# Reshaping a nanobody surface against KhpA

The target is the RNA-binding protein KhpA; the sequence shown may be just one of its domains. The binder is a nanobody, and residue numbers simply count along each chain.

Target sequence: MLEEALEHLVKGIVDNPDDVQVASRNLRRGRVLEVRVHPDDLGKVIGRNGRTARALRTVVGAIGGRGVRVDLVDVDHVR

Starting nanobody: QVQLQESGGGLVQAGGSLRLSCKASGIILSRYPSTWYRQAPGKERELVALITPDGFIYTVDSVKGRFTISRDNVQNTVYLEMNNLKPEDTAVYYCNALKITTGTEYWGQGTQVTVSS

Every statement about binding here comes from computed structures and computed rankings; nothing was measured in a laboratory.

## 1. Pro33Val with Pro53Ile

What happens when two prolines, one in CDR1 and one in CDR2 of the nanobody, both give way to branched nonpolar residues? Predicted affinity increases, and this candidate becomes the new reference. Val33 still rests against the target's Leu9, as Pro33 did, while position 53 has no steady target contact before or after. The gains appear elsewhere: binder Leu50 now meets target Ile63, Ile100 adds Ala55, and Thr102 reaches Arg51. Freed from two rigid prolines, the loops may settle more closely, but the pair was tested together, so neither substitution can claim the credit.

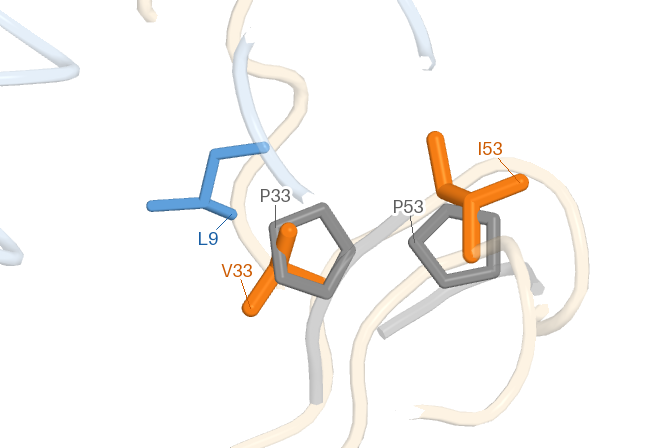
Close-up of Pro33Val and Pro53Ile near target Leu9, with the old side chains in gray, the new ones in orange and the target in blue. These views use one predicted model apiece and draw its polar contacts as dashes; the text counts only contacts that most of the models share.

## 2. Phe56Leu with Thr102Tyr

Can CDR2 trade its phenylalanine for a smaller leucine while CDR3 gains a tyrosine at position 102? This candidate is expected to be a far weaker binder, so the reference stands. In the reference, Phe56 covers Glu4, Ala5 and His8 of the target, and Thr102 touches Arg51. With both substitutions in place, the computed pose is too uncertain to assign contacts to either residue. Leucine is nonpolar but lacks the broad aromatic ring, which may matter here; the added bulk at 102 could also contribute, and this candidate cannot separate the two.

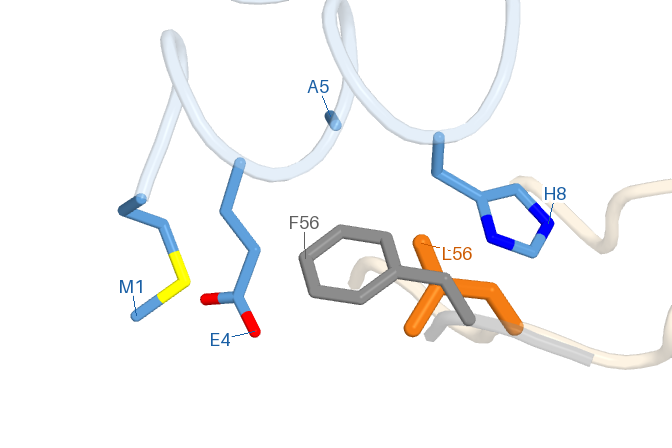
Close-up of Phe56Leu, with target residues Met1, Glu4, Ala5 and His8 drawn.

## 3. Val33Leu with Ser34Thr

Does CDR1 have room for a slightly longer side chain at position 33, with one extra methyl group next door at 34? Computed binding stays about level, and the reference is kept. Leu33 holds on to the target's Leu9 and also reaches Val59. Against that, the binder's Thr52 loses its own contact with Leu9. Position 34 meets nothing on the target in either form. The larger leucine may simply take over surface that Thr52 had been using, leaving little net change.

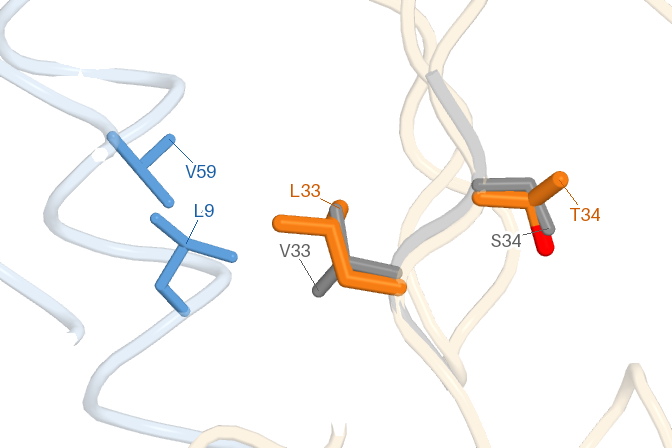
Close-up of Val33Leu and Ser34Thr, with target residues Leu9 and Val59 drawn.

## 4. Val33Leu with Ile100Thr

What if leucine returns at position 33, this time alongside a threonine in place of Ile100 in CDR3? The pair is predicted to weaken binding by a large margin, and the reference is unchanged. Leu33 again touches Leu9 and Val59 of the target. Ile100 had been in contact with Leu9, Ile13, Ala55 and Leu56; Thr100 keeps only Ile13, though its backbone forms a hydrogen bond to target Thr52. Binder Thr102 also lets go of Arg51. Since Val33Leu was tolerated beside Ser34Thr, the smaller, more polar Thr100 is the likelier cause, but it was not tested alone.

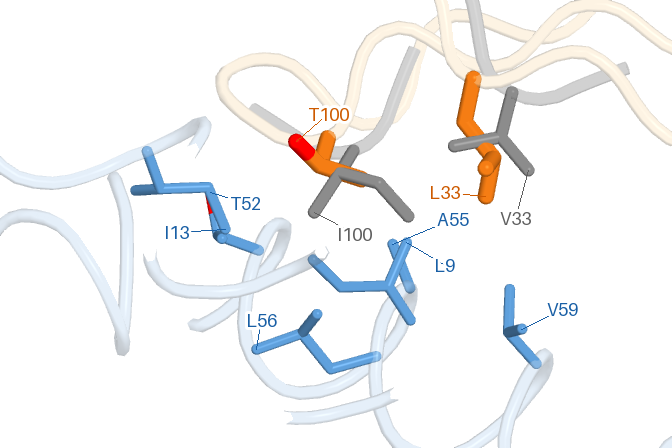
Close-up of Val33Leu and Ile100Thr, with target residues Leu9, Ile13, Thr52, Ala55, Leu56 and Val59 drawn.

## 5. Tyr58Arg

Would a long, positively charged side chain serve CDR2 better than the tyrosine at position 58? The model says no: Tyr58Arg is predicted to destabilize the complex strongly, and it is not carried forward. Tyr58 lies against Met1 and Ile63 of the target. Arg58 still meets Ile63 and even gains a hydrogen bond to the backbone of Met1, while the contact between binder Thr102 and target Arg51 disappears. The new bond evidently does not pay its way, perhaps because a full charge is costly to bury beside nonpolar Ile63.

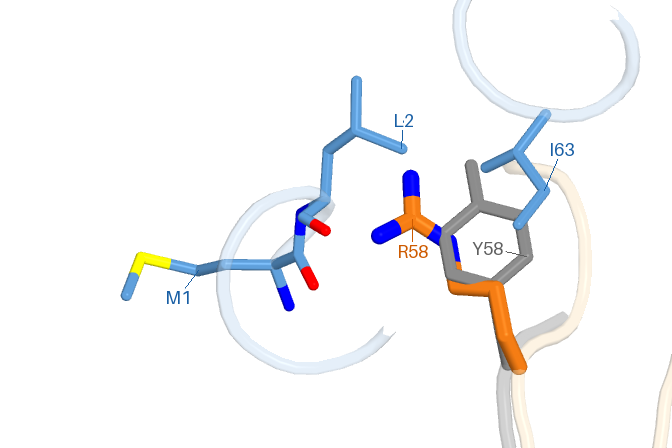
Close-up of Tyr58Arg, with target residues Met1, Leu2 and Ile63 drawn.

## 6. Phe56Gln

With nothing else altered, can a polar glutamine stand in for Phe56? Predicted affinity decreases sharply, and the reference remains in place. The aromatic ring had been lying over Glu4, Ala5 and His8 of the target; for Gln56 the computation offers no placement firm enough to read contacts from. Glutamine has reasonable length but a polar end and no ring, so it probably makes a poor substitute for a wide nonpolar face.

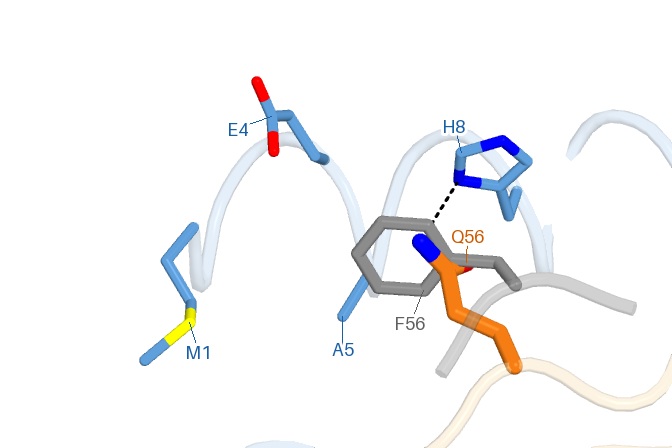
Close-up of Phe56Gln, with target residues Met1, Glu4, Ala5 and His8 drawn.

## 7. Thr52Asp

How does CDR2 respond to a negative charge at position 52? Computed binding goes down, plainly though not drastically, and the reference stays put. Thr52 had a contact with the target's Leu9. Asp52 manages only a glancing touch on His8 and Leu9, and its neighbors suffer too: Asp54 loses both its hydrogen bond to His8 and its packing there, and Leu50 no longer meets Ile63. A second acid so close to Asp54 may disturb the arrangement that residue needs.

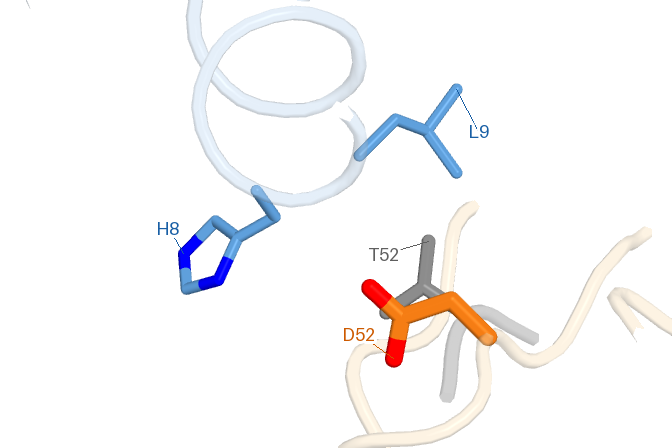
Close-up of Thr52Asp, with target residues His8 and Leu9 drawn.

## 8. Phe56Thr

Is a compact threonine enough at position 56? This candidate is expected to be a much weaker binder and is set aside. Phe56's contacts with target residues Glu4, Ala5 and His8 have no dependable replacement, because the pose around Thr56 is unclear. Threonine is far smaller than phenylalanine, so it likely leaves much of that surface uncovered.

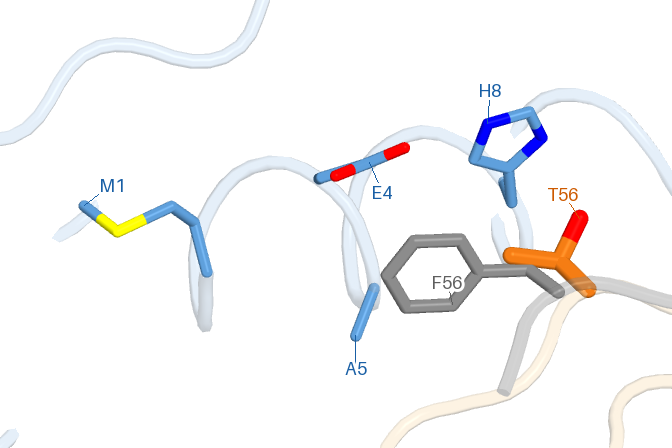
Close-up of Phe56Thr, with target residues Met1, Glu4, Ala5 and His8 drawn.

## 9. Phe56Asn

And asparagine, short and polar, at the same CDR2 position? It too is predicted to weaken binding greatly, leaving the reference as it was. Once again the coverage of the target's Glu4, Ala5 and His8 by Phe56 gives way to a pose without reliable contacts. Asparagine lacks both the size and the nonpolar ring of the residue it replaces, a plausible reason for the loss.

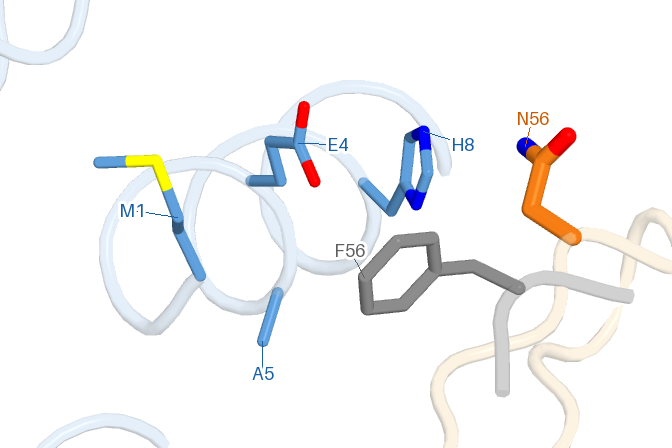
Close-up of Phe56Asn, with target residues Met1, Glu4, Ala5 and His8 drawn.

## 10. Ile100Leu

Does it matter which nonpolar side chain sits at position 100 of CDR3, if isoleucine becomes its isomer leucine? It does: the substitution is predicted to strengthen binding, and Leu100 enters the reference. The same four target residues, Leu9, Ile13, Ala55 and Leu56, are still in contact. What is new is a hydrogen bond from the backbone of residue 100 to target Thr52, along with a contact between the binder's own Thr52 and target His8. Binder Thr102 loses Arg51. The differently branched side chain may let the loop sit slightly better while keeping its nonpolar cover.

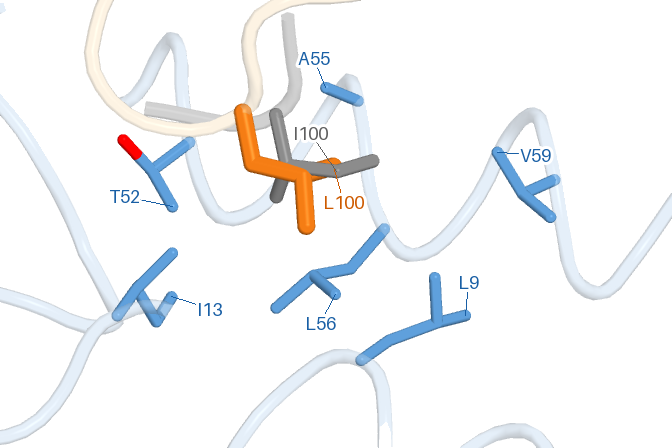
Close-up of Ile100Leu, with target residues Leu9, Ile13, Thr52, Ala55, Leu56 and Val59 drawn.

## 11. Glu105Gln

Does removing a negative charge late in CDR3 make a difference? Predicted affinity is essentially unchanged, and the reference is retained. Neither Glu105 nor Gln105 makes steady contact with the target, which fits the flat result.

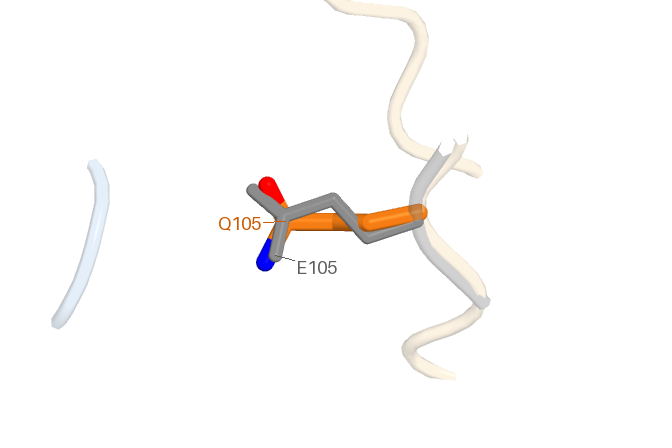
Close-up of Glu105Gln, with no target residue close enough to be drawn.

## 12. Ser34Asn

Could a larger polar side chain at position 34 in CDR1 find something to hold? Computed binding barely moves, so the reference carries on. Asn34, like Ser34 before it, has no steady contact with the target, and the extra size seems to be neither a help nor a burden.

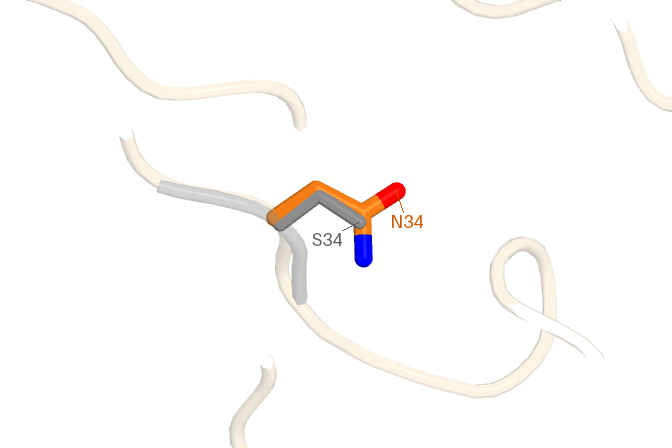
Close-up of Ser34Asn, with no target residue close enough to be drawn.

## 13. Thr104Ile

What does a more nonpolar side chain do at position 104 of CDR3? The candidate is expected to bind about as well as the reference, which is kept. Position 104 has no lasting contact with the target in either version, so the added nonpolar surface probably has no partner.

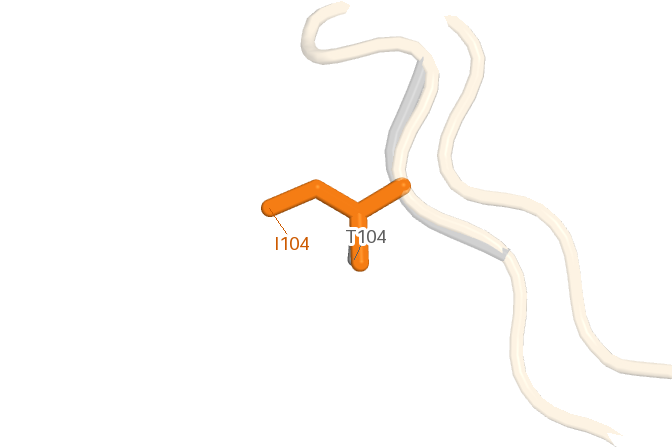
Close-up of Thr104Ile, with no target residue close enough to be drawn.

## 14. Tyr58Leu with Leu98Ile

Can CDR2 lose the ring at position 58 while CDR3 swaps leucine for isoleucine at 98? The two together leave predicted binding roughly where it was, and the reference does not change. Tyr58 now touches the target's Ala5 and Ile63; Leu58 trades Ala5 for Met1 and keeps Ile63. Ile98 meets Ala55 just as Leu98 does. Framework Leu47 loses its contact with Ile63. Leucine is nonpolar, which suits the neighborhood of Ile63 and may be why the ring is not missed.

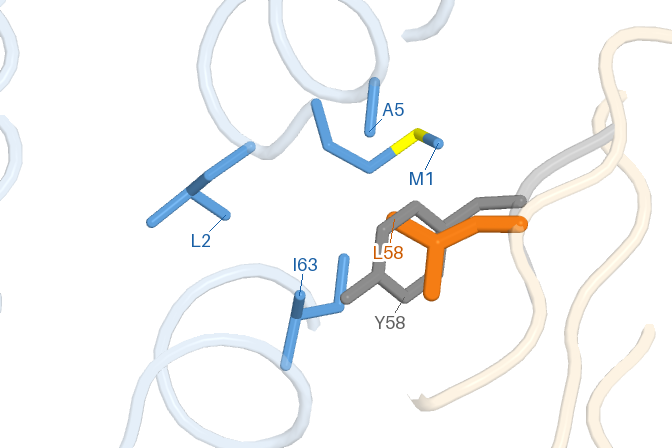
Close-up of Tyr58Leu, with target residues Met1, Leu2, Ala5 and Ile63 drawn.

## 15. Phe56Gln with Thr102Gln

Does glutamine at position 56 fare differently on the updated reference, with a second glutamine at 102? The pair is predicted to destabilize the complex, and the reference holds. This time Gln56 has a readable pose, but it meets only His8, where Phe56 covers Glu4 and Ala5 as well. At 102, both threonine and glutamine merely graze the target around Arg51. The shrunken coverage at 56 is the more visible loss, though the two substitutions were not separated here.

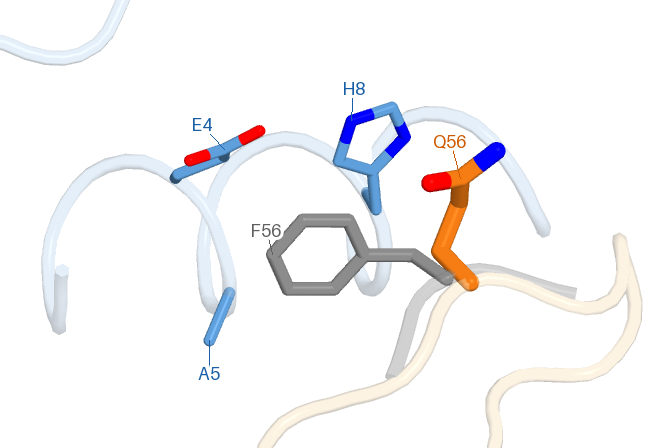
Close-up of Phe56Gln, with target residues Glu4, Ala5 and His8 drawn.

## 16. Tyr32His with Tyr58Phe

What if Tyr58 loses only its hydroxyl group, while Tyr32 in CDR1 becomes histidine? Predicted affinity stays about even, and the reference is not replaced. Phe58 keeps Ile63 of the target but no longer meets Ala5. Position 32 has no steady target contact with either residue. The hydroxyl of Tyr58 therefore seems dispensable, as far as a paired test can show.

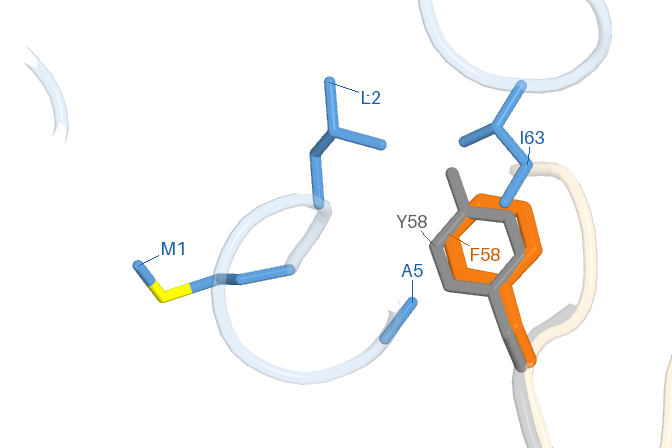
Close-up of Tyr58Phe, with target residues Met1, Leu2, Ala5 and Ile63 drawn.

## 17. Phe56Leu with Leu100Trp

Could a large tryptophan in CDR3 make up for a smaller leucine at position 56? The combination is expected to be a far weaker binder, and the reference survives. Phe56 had covered Glu4, Ala5 and His8 of the target, and Leu100 had touched Leu9, Ile13, Ala55 and Leu56 while its backbone bonded to Thr52. Neither new residue has a trustworthy pose. Tryptophan may be too bulky for the space leucine fills, but the change at 56 could account for much of the drop.

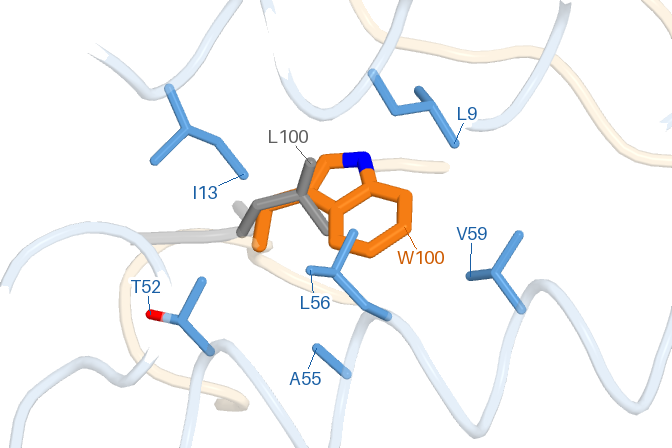
Close-up of Leu100Trp, with target residues Leu9, Ile13, Thr52, Ala55, Leu56 and Val59 drawn.

## 18. Tyr58His with Gly103Arg

How does the interface take a histidine at position 58 together with an arginine at 103, in CDR3? Computed binding is about the same, and the reference stays. His58 keeps the target's Ile63 and gives up Ala5. Arg103 makes fuller contact with Arg51, Ala55 and Arg54 than Gly103 did, yet it brings a positive charge close to the positive Arg54. That repulsion may cancel what the extra contact offers.

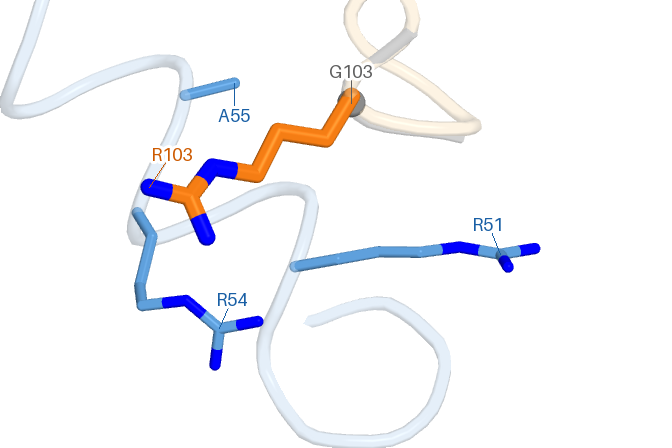
Close-up of Gly103Arg, with target residues Arg51, Arg54 and Ala55 drawn.

## 19. Leu50Phe

Is there space for an aromatic ring at position 50, where CDR2 begins? Leu50Phe is predicted to weaken binding, so the reference is left alone. Phe50 actually touches more of the target, adding Leu9 and Val59 to the Ile63 contact of Leu50. Meanwhile framework Tyr37 loses Ala62. The larger ring may push its surroundings out of place, so more contact at one residue does not mean a better interface.

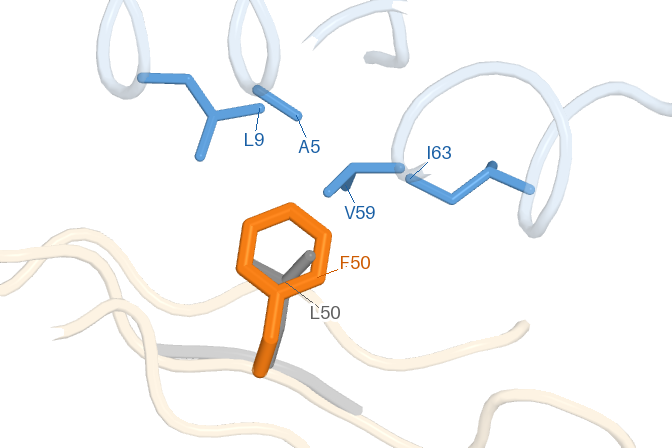
Close-up of Leu50Phe, with target residues Ala5, Leu9, Val59 and Ile63 drawn.

## The design that stands at the end

The overall best is the starting nanobody with Pro33Val, Pro53Ile and Ile100Leu. It is expected to be a far stronger binder than the start, and its interface is modelled with confidence.

Final nanobody: QVQLQESGGGLVQAGGSLRLSCKASGIILSRYVSTWYRQAPGKERELVALITIDGFIYTVDSVKGRFTISRDNVQNTVYLEMNNLKPEDTAVYYCNALKLTTGTEYWGQGTQVTVSS

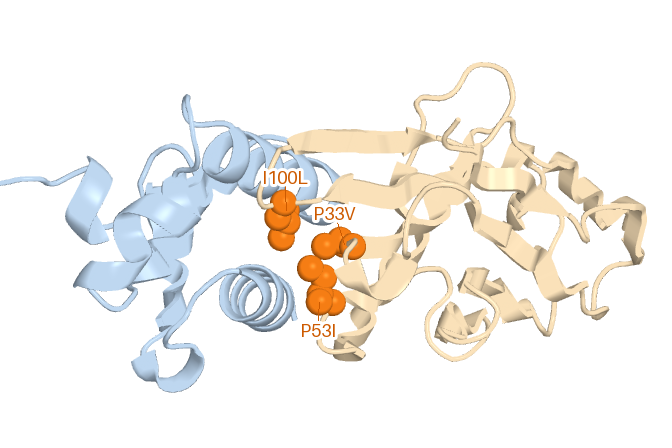
The whole final complex, with the target in pale blue, the binder in pale orange, and the side chains that differ from the start as orange spheres.

## What this target wants from a binder

The predictions favor a mostly nonpolar binder surface. Phe56 is its firmest demand: over the target's Glu4, Ala5 and His8, every replacement tried lost ground, whether polar or nonpolar, though leucine was only tested in pairs. Other aromatic residues remain untried there.

Position 100 favors a mid-sized nonpolar side chain facing Leu9, Ile13, Ala55 and Leu56, with leucine ahead of isoleucine. Threonine and tryptophan both came with large predicted losses, but each had a companion substitution. Near Leu9, position 33 accepts valine or leucine.

Position 58, beside Ile63, tolerates tyrosine, phenylalanine, leucine or histidine, the last three seen only in pairs; arginine is best avoided. Keep Leu50 rather than phenylalanine, and keep Thr52 rather than aspartate, which cost the neighboring Asp54 its contacts with His8. Changes at positions 34, 104 and 105, which do not touch the target, promise little.